Substitutions in a minibinder against flavodoxin

The target is flavodoxin from Bacteroidota: MKKMAVVYWPAGGNTEEAARKIYSLLGAGHVLVSLSDAATLDFGEFDCIIAGCATTGAETWQKSTSGNNWAKFFAANPGIPVSNKKVAVFGLGDQILYHNHFCDQIEYLRDEFVKRGAVVIGQWPVEGYRFEESRAVEDGHFMGLALDEDNQPELTGKRIAEWVNQLKHEI

The starting binder is a 76-residue miniprotein: MREYRRFDEYTQEERTEVKAELRERLEERLGKDDAEAFFALFVDGNDSSAQAYSAAVEYLESDDSDEEVLERLLSR

Structure prediction before any mutation:
């Protein structure tokens, strides 16, 4: 049986709730962990890492922030063993308020894992969304699963169920 | 002047509509890039749009200078 770890940040809100729903569909034998506990995780023992993010921090396009805990994690853990590891990314965003930057953090995570040799899976169609632009879109597809609990909460369950089924075939 | 309610008083569809309207008003006042930067300051992935909504309403309804309002909002 393939073994997966769901790793998410931030905790305490929509990203954690999405991570928990993903985990519930994977079932026994898999792992759910907050990013704050992920430094002790042996990434090498998993067939797939499912990484979750959100539009976070007080960052502006003109101002960097130190509040991105994924960035801090990568800096503190430069040797995580993800070379040739399958990685899937999901992200939470508000496609109405951030219609030109919807779920851009997905690209950040994709790039950081690819830099470390990971094989990113879990591309997702753009149909059914109302954003204008997103850095998470490449060649007409999201690089990972984009979720919008603020404007399309009724779709989250279906999107997650379909995406998890897709990942089981891609790993 | 549009009367804005507390965020929890809207239905889901009303929230989507009022957020789009607020974004357009901030874009008109600040320009597109700065309006998006404004909302980014108040989005926390743990909370929905509620904090960003409240900040935008306070900013648009204030008679204070942009600097005074932003300093007040960022000190919270």
């Amino acid at each position: 049986m393939k073994k997966m770890a769901v790793v998410y940040w931030p905790a305490g809100g929509n990203t954690e709730e999405a991570a928990r729903k993903i985990y519930s569909l994977l079932g026994a034998g898999h792992v759910l962990v907050s990013l704050s506990d992920a430094a002790t995780l042996d990434f090498g023992e998993f067939d797939c890492i499912i990484a979750g993010c959100a539009t976070t921090g007080a960052e502006t396009w003109q101002k960097s922030t130190s509040g991105n805990n994924w960035a801090k994690f990568f800096a503190a853990n430069p040797g995580i063993p993800v070379s040739n590891k399958k990685v899937a990314v999901f992200g939470l965003g508000d496609q109405i308020l951030y219609h030109n930057h919807f779920c851009d953090q997905i690209e950040y995570l994709r790039d950081e894992f690819v830099k470390r040799g990971a094989v990113v899976i879990g591309q997702w169609p753009v149909e059914g969304y109302r954003f204008e632009e997103s850095r998470a879109v490449e060649d007409g597809h999201f690089m990972g699963l984009a979720l919008d609990e603020d404007n399309q909460p009724e779709l989250t369950g279906k999107r997650i169920a379909e995406w998890v089924n897709q990942l089981k075939h891609e790993i | 002047m549009r009367e804005y309610r507390r965020f929890d008083e809207y239905t889901q569809e009303e929230r989507t509509e009022v957020k789009a309207e607020l974004r357009e008003r901030l874009e008109e006042r600040l320009g597109k890039d700065d309006a998006e930067a404004f909302f980014a300051l108040f989005v926390d992935g743990n909370d929905s749009s509620a904090q960003a909504y409240s900040a935008a309403v306070e900013y648009l309804e204030s008679d204070d200078s942009d600097e005074e309002v932003l300093e007040r909002l960022l000190s919270r």

Every structure and every change in binding described here comes from computation, not from experiment.

1. The K19I variant is predicted to bind far more weakly than the starting design, our first incumbent. In binder helix 1, K19 forms a salt bridge with target D94, hydrogen bonds to N151 and rests against L97. Isoleucine is short, branched and incapable of either polar interaction, and the variant cannot be placed reliably on the target.

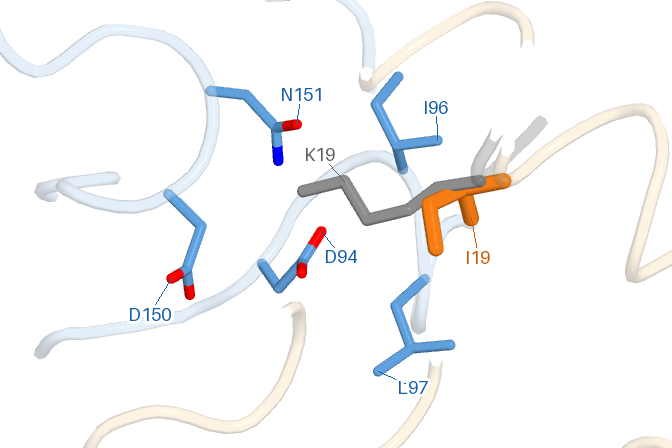
K19I near target D94, L97 and N151, with the old side chain in gray, the new one in orange and target residues in blue. In every panel, a dashed line is a polar contact in that particular model; the text follows the consensus of the predictions, so the two can differ.

2. Next comes Q12E, and the result is a much looser predicted binder. Q12, also in helix 1, hydrogen bonds to the backbone of target D150 and lies against P153. Glutamate keeps the shape but trades a hydrogen-bond donor for a negative charge, probably a poor match for this acidic loop. No dependable binding arrangement emerges.

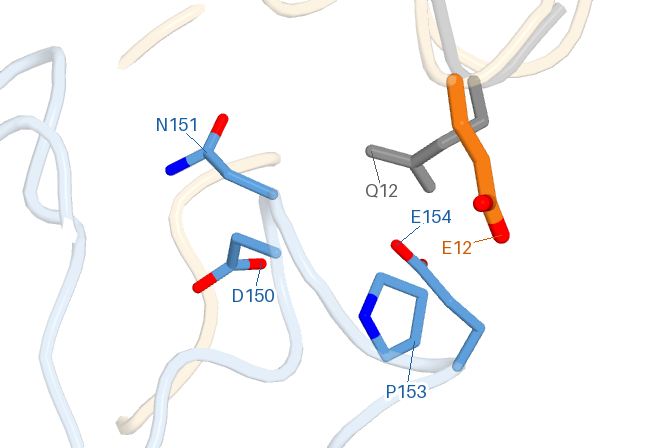
Q12E beside target D150, N151, P153 and E154.

3. K19Y is expected to leave binding about where it is. The lysine's bonds to target D94 and N151 disappear, but tyrosine lies against I96 and L97, and the binder's loop gains backbone hydrogen bonds with G57 and N14. The salt bridge is therefore replaceable: perhaps a long aromatic side chain compensates where isoleucine cannot. We keep K19.

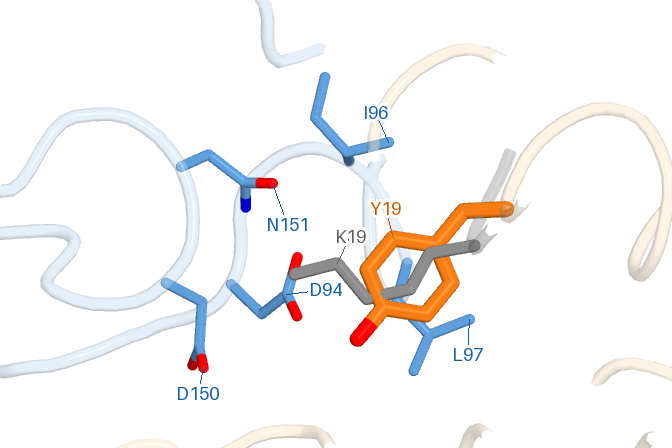
K19Y among target D94, I96, L97 and N151.

4. Introducing A52V lowers predicted binding. In binder helix 3, alanine only grazes target L97, whereas valine presses against it. The added hydrophobic contact does not explain the loss, though a β-branched residue may sit less comfortably in the helix.

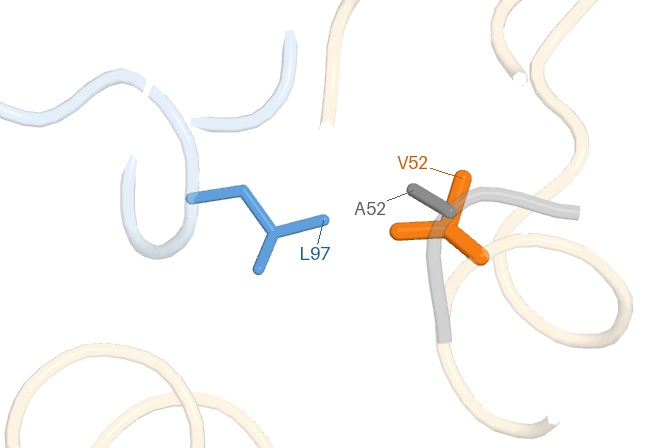
A52V next to target L97.

5. The A37R variant outperforms the incumbent in predicted binding and takes its place. This helix 2 position is peripheral: alanine skims target W61, and arginine skims A58. Elsewhere, the binder's loop gains backbone hydrogen bonds from V43 to target Y98 and from G45 to T55, while some other contacts lapse. The benefit may be indirect, or may reflect a positive charge suiting an acidic target.

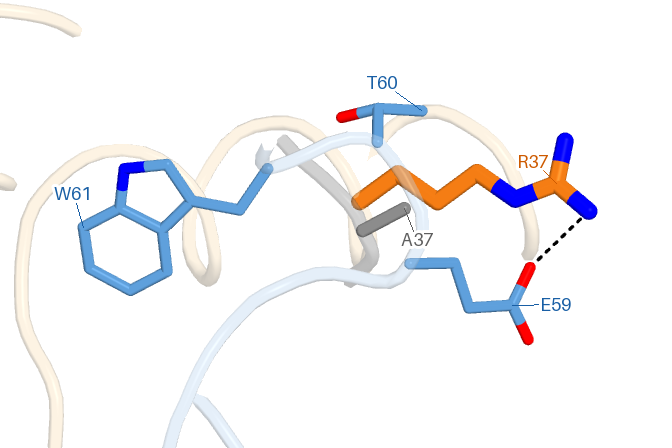
A37R near target E59, T60 and W61.

6. With Q12P, the model gives a looser binder than the incumbent. Proline still touches target P153 but loses the hydrogen bond to the D150 backbone, and two backbone bonds from the binder's loop go as well. Neither proline nor glutamate offers glutamine's side-chain donor, which suggests that the amide matters here.

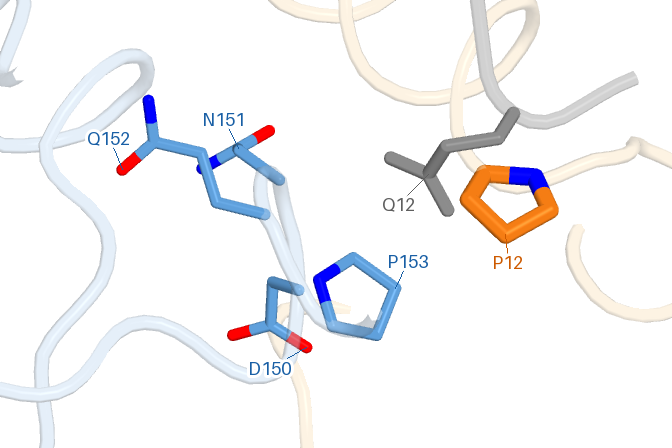
Q12P beside target D150, N151 and P153.

7. D47L is expected to weaken binding severely. D47, in the binder's loop, makes only glancing contact with target N14 and D150, yet with leucine there is no credible model of the complex. Such faint contacts hardly account for this; possibly a hydrophobic side chain disturbs the loop or its polar surroundings.

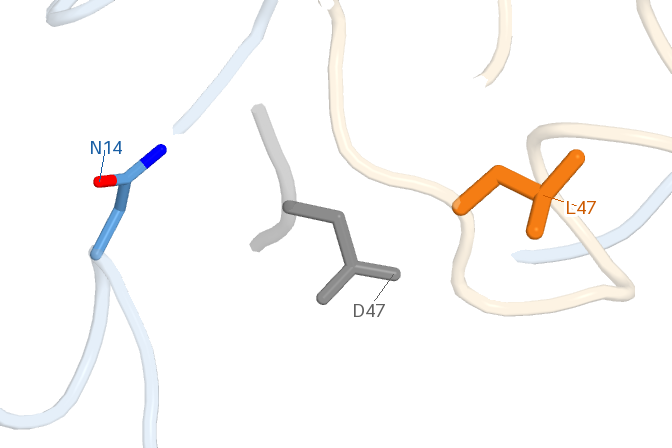
D47L near target N14, with the variant overlaid on the incumbent's pose.

8. Introducing E36Q leaves predicted binding essentially intact. In binder helix 2, E36 hydrogen bonds to target H101, while glutamine simply rests against that histidine. A few other contacts also fade, but neither the charge nor that bond appears essential. The incumbent stays.

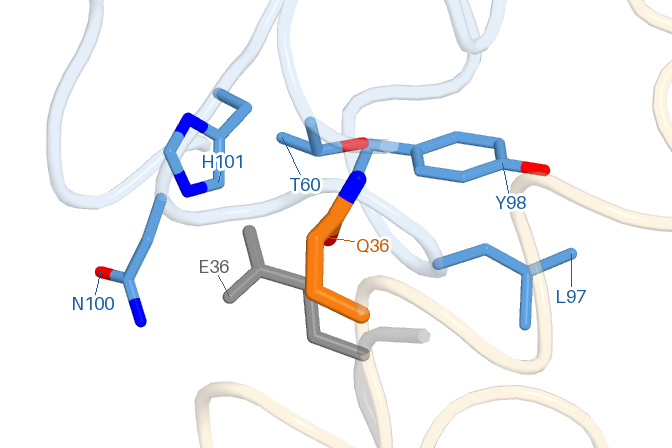
E36Q near target Y98, N100 and H101.

9. The N46Y variant's predicted binding falls short of the incumbent's. From the binder's loop, N46 nestles against target P10 and G13 and hydrogen bonds to the N14 and T15 backbone and to the T15 side chain. Tyrosine holds no lasting contact with the target. A small amide seems to suit this backbone-lined site, where a ring is probably too bulky.

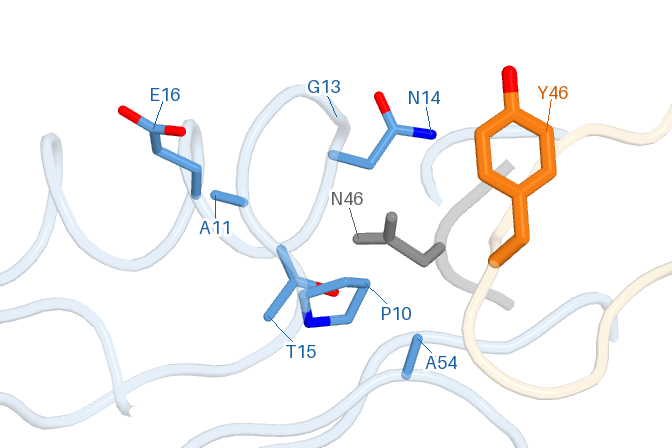
N46Y by target P10, G13, N14 and T15.

10. Now we evaluate V43M, which yields a tighter predicted binder. Valine, in the binder's loop, contacts only target Y98, through side-chain packing and a backbone hydrogen bond. Methionine keeps both, reaches T55, T56 and W61, and adds a backbone bond with G57. Its long, flexible, nonpolar side chain plausibly fills the space between these target loops. M43 joins R37 in the incumbent.

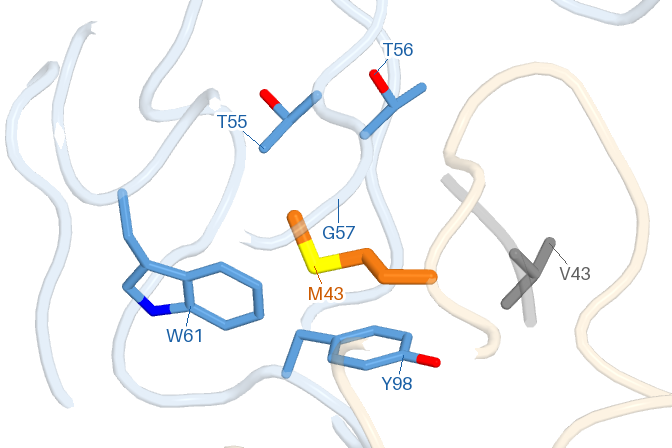
V43M among target T55, T56, G57, W61 and Y98.

11. A40Y is expected to weaken binding. In binder helix 2, alanine sits against target W61. Tyrosine keeps that contact and adds both packing and a hydrogen bond with H101. The contacts leave the decline unexplained, although the ring may be costly to accommodate.

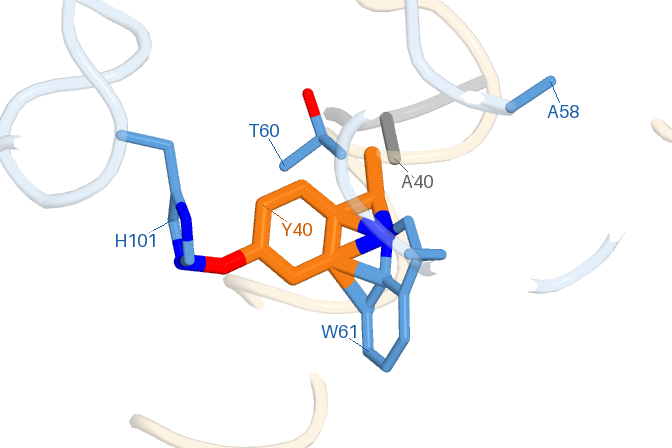
A40Y near target W61 and H101.

12. Introducing A20V reduces predicted binding. Either residue at this helix 1 position only brushes target I96, but with valine the binder shifts on the target. Binder T16 loses its hydrogen bond to N151, and F39 loses its hold on Y98. Despite new contacts elsewhere, the extra bulk appears to unsettle a better fit.

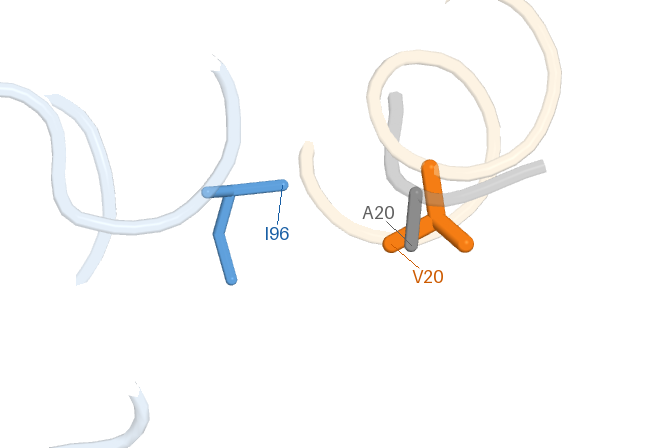
A20V next to target I96.

13. The S49G variant trails the incumbent by a wide margin in predicted binding. In the binder's loop, S49 hydrogen bonds to target D94 and, through its backbone, to D150. Glycine makes neither bond and merely grazes L97, while binder M43 loses its backbone bonds with G57 and Y98. Removing the hydroxyl and adding flexibility may loosen the whole loop.

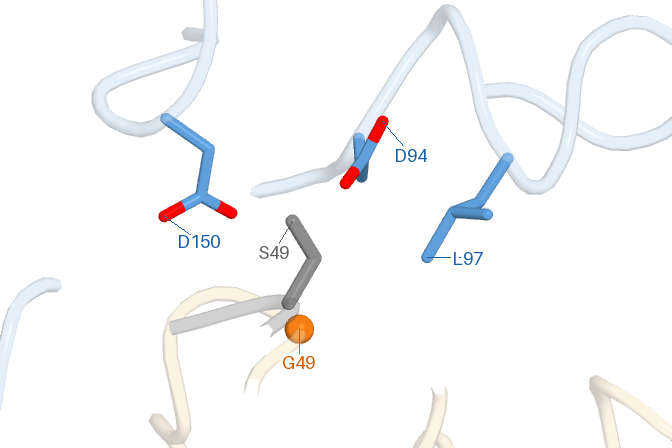
S49G near target D94, L97 and D150.

14. Turning to E36T, we get a looser predicted binder. In the current incumbent, E36 hydrogen bonds to target N100 and H101; threonine instead leans on Y98 and H101. Binder A40 also parts from W61, and M43 from T55 and T56. Since glutamine was tolerated earlier, the trouble is more likely threonine's short, branched shape than the missing charge.

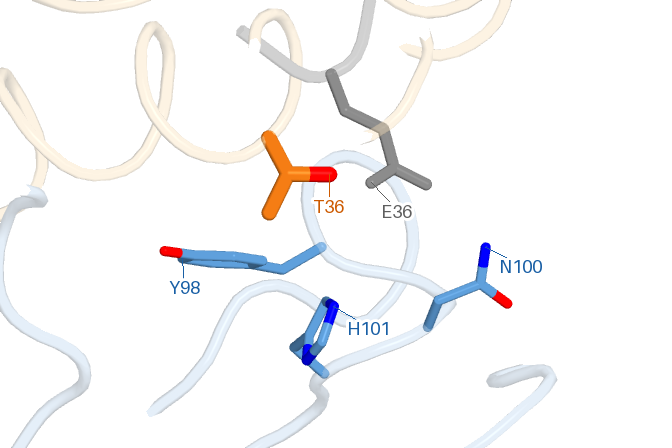
E36T near target Y98, N100 and H101.

15. M43E is expected to weaken binding sharply. Methionine touches target T55, T56, W61 and Y98 and makes backbone bonds with G57 and Y98; glutamate retains only the contact with T56. Their lengths are similar, so the likely problem is a carboxylate in a partly aromatic site that accepts valine and prefers methionine.

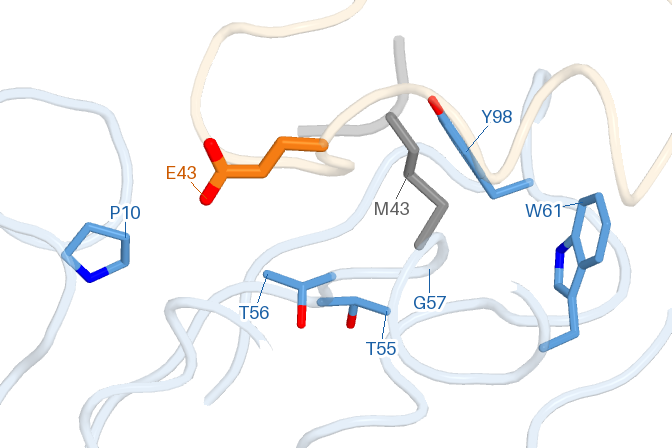
M43E among target T55, T56, G57, W61 and Y98.

16. Introducing D47Q raises predicted binding, and the substitution is kept. Like aspartate, glutamine lightly touches target N14 and D150, and it also brushes G12 and G13, without forming any new hydrogen bond. Shedding a negative charge near D150 may help. Leucine sheds it too and fares far worse, so remaining polar seems to matter as well.

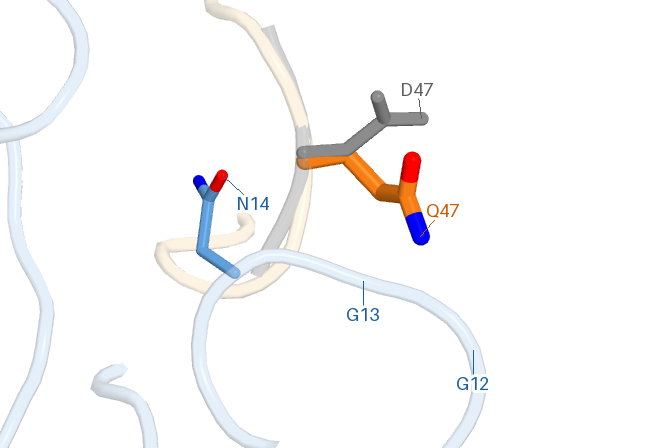
D47Q beside target G12, G13 and N14.

The best design overall is A37R/V43M/D47Q, with a confidently modelled interface and much stronger predicted binding than the start. Its sequence is: MREYRRFDEYTQEERTEVKAELRERLEERLGKDDAERFFALFMDGNQSSAQAYSAAVEYLESDDSDEEVLERLLSR

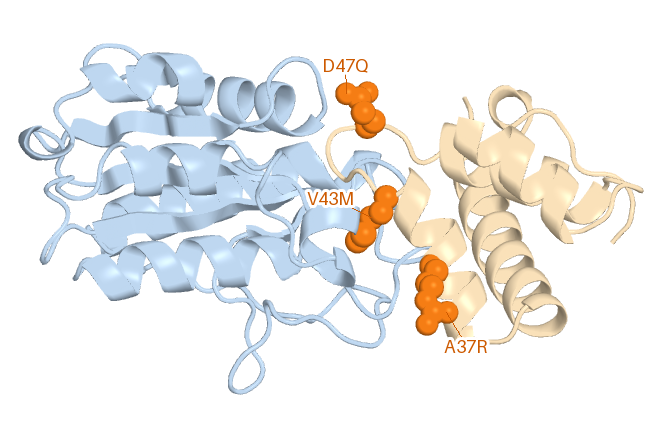
The final complex, with the target in pale blue, the binder in pale orange and the side chains that differ from the start as orange spheres.

So what does this flavodoxin want from a binder? The predictions favor a loop that combines nonpolar packing with precise hydrogen bonding. That means methionine at binder position 43, against target T55, T56 and Y98; a small amide at 46, for the backbone around N14 and T15; a neutral polar residue at 47; and serine at 49, for D94 and D150. Binder G45 adds backbone bonds to N14 and T55.

In binder helix 1, they favor glutamine at 12, donating to the backbone of target D150 and N151, and a long side chain at 19, either lysine for D94 or tyrosine for I96 and L97. Binder T16, R23 and F39 also carry the modelled interface along target I96 to H99, though none is varied here. In helix 2, arginine is preferred to alanine at 37, and glutamate or glutamine suits 36.

The predictions argue against negative charge at binder positions 12 and 43, short branched residues at 19 and 36, proline at 12, a bulky ring at 46, leucine at 47 and glycine at 49. They also favor leaving the alanines at 20, 40 and 52 small, since the larger residue tried at each lowers predicted binding, even where it adds contacts.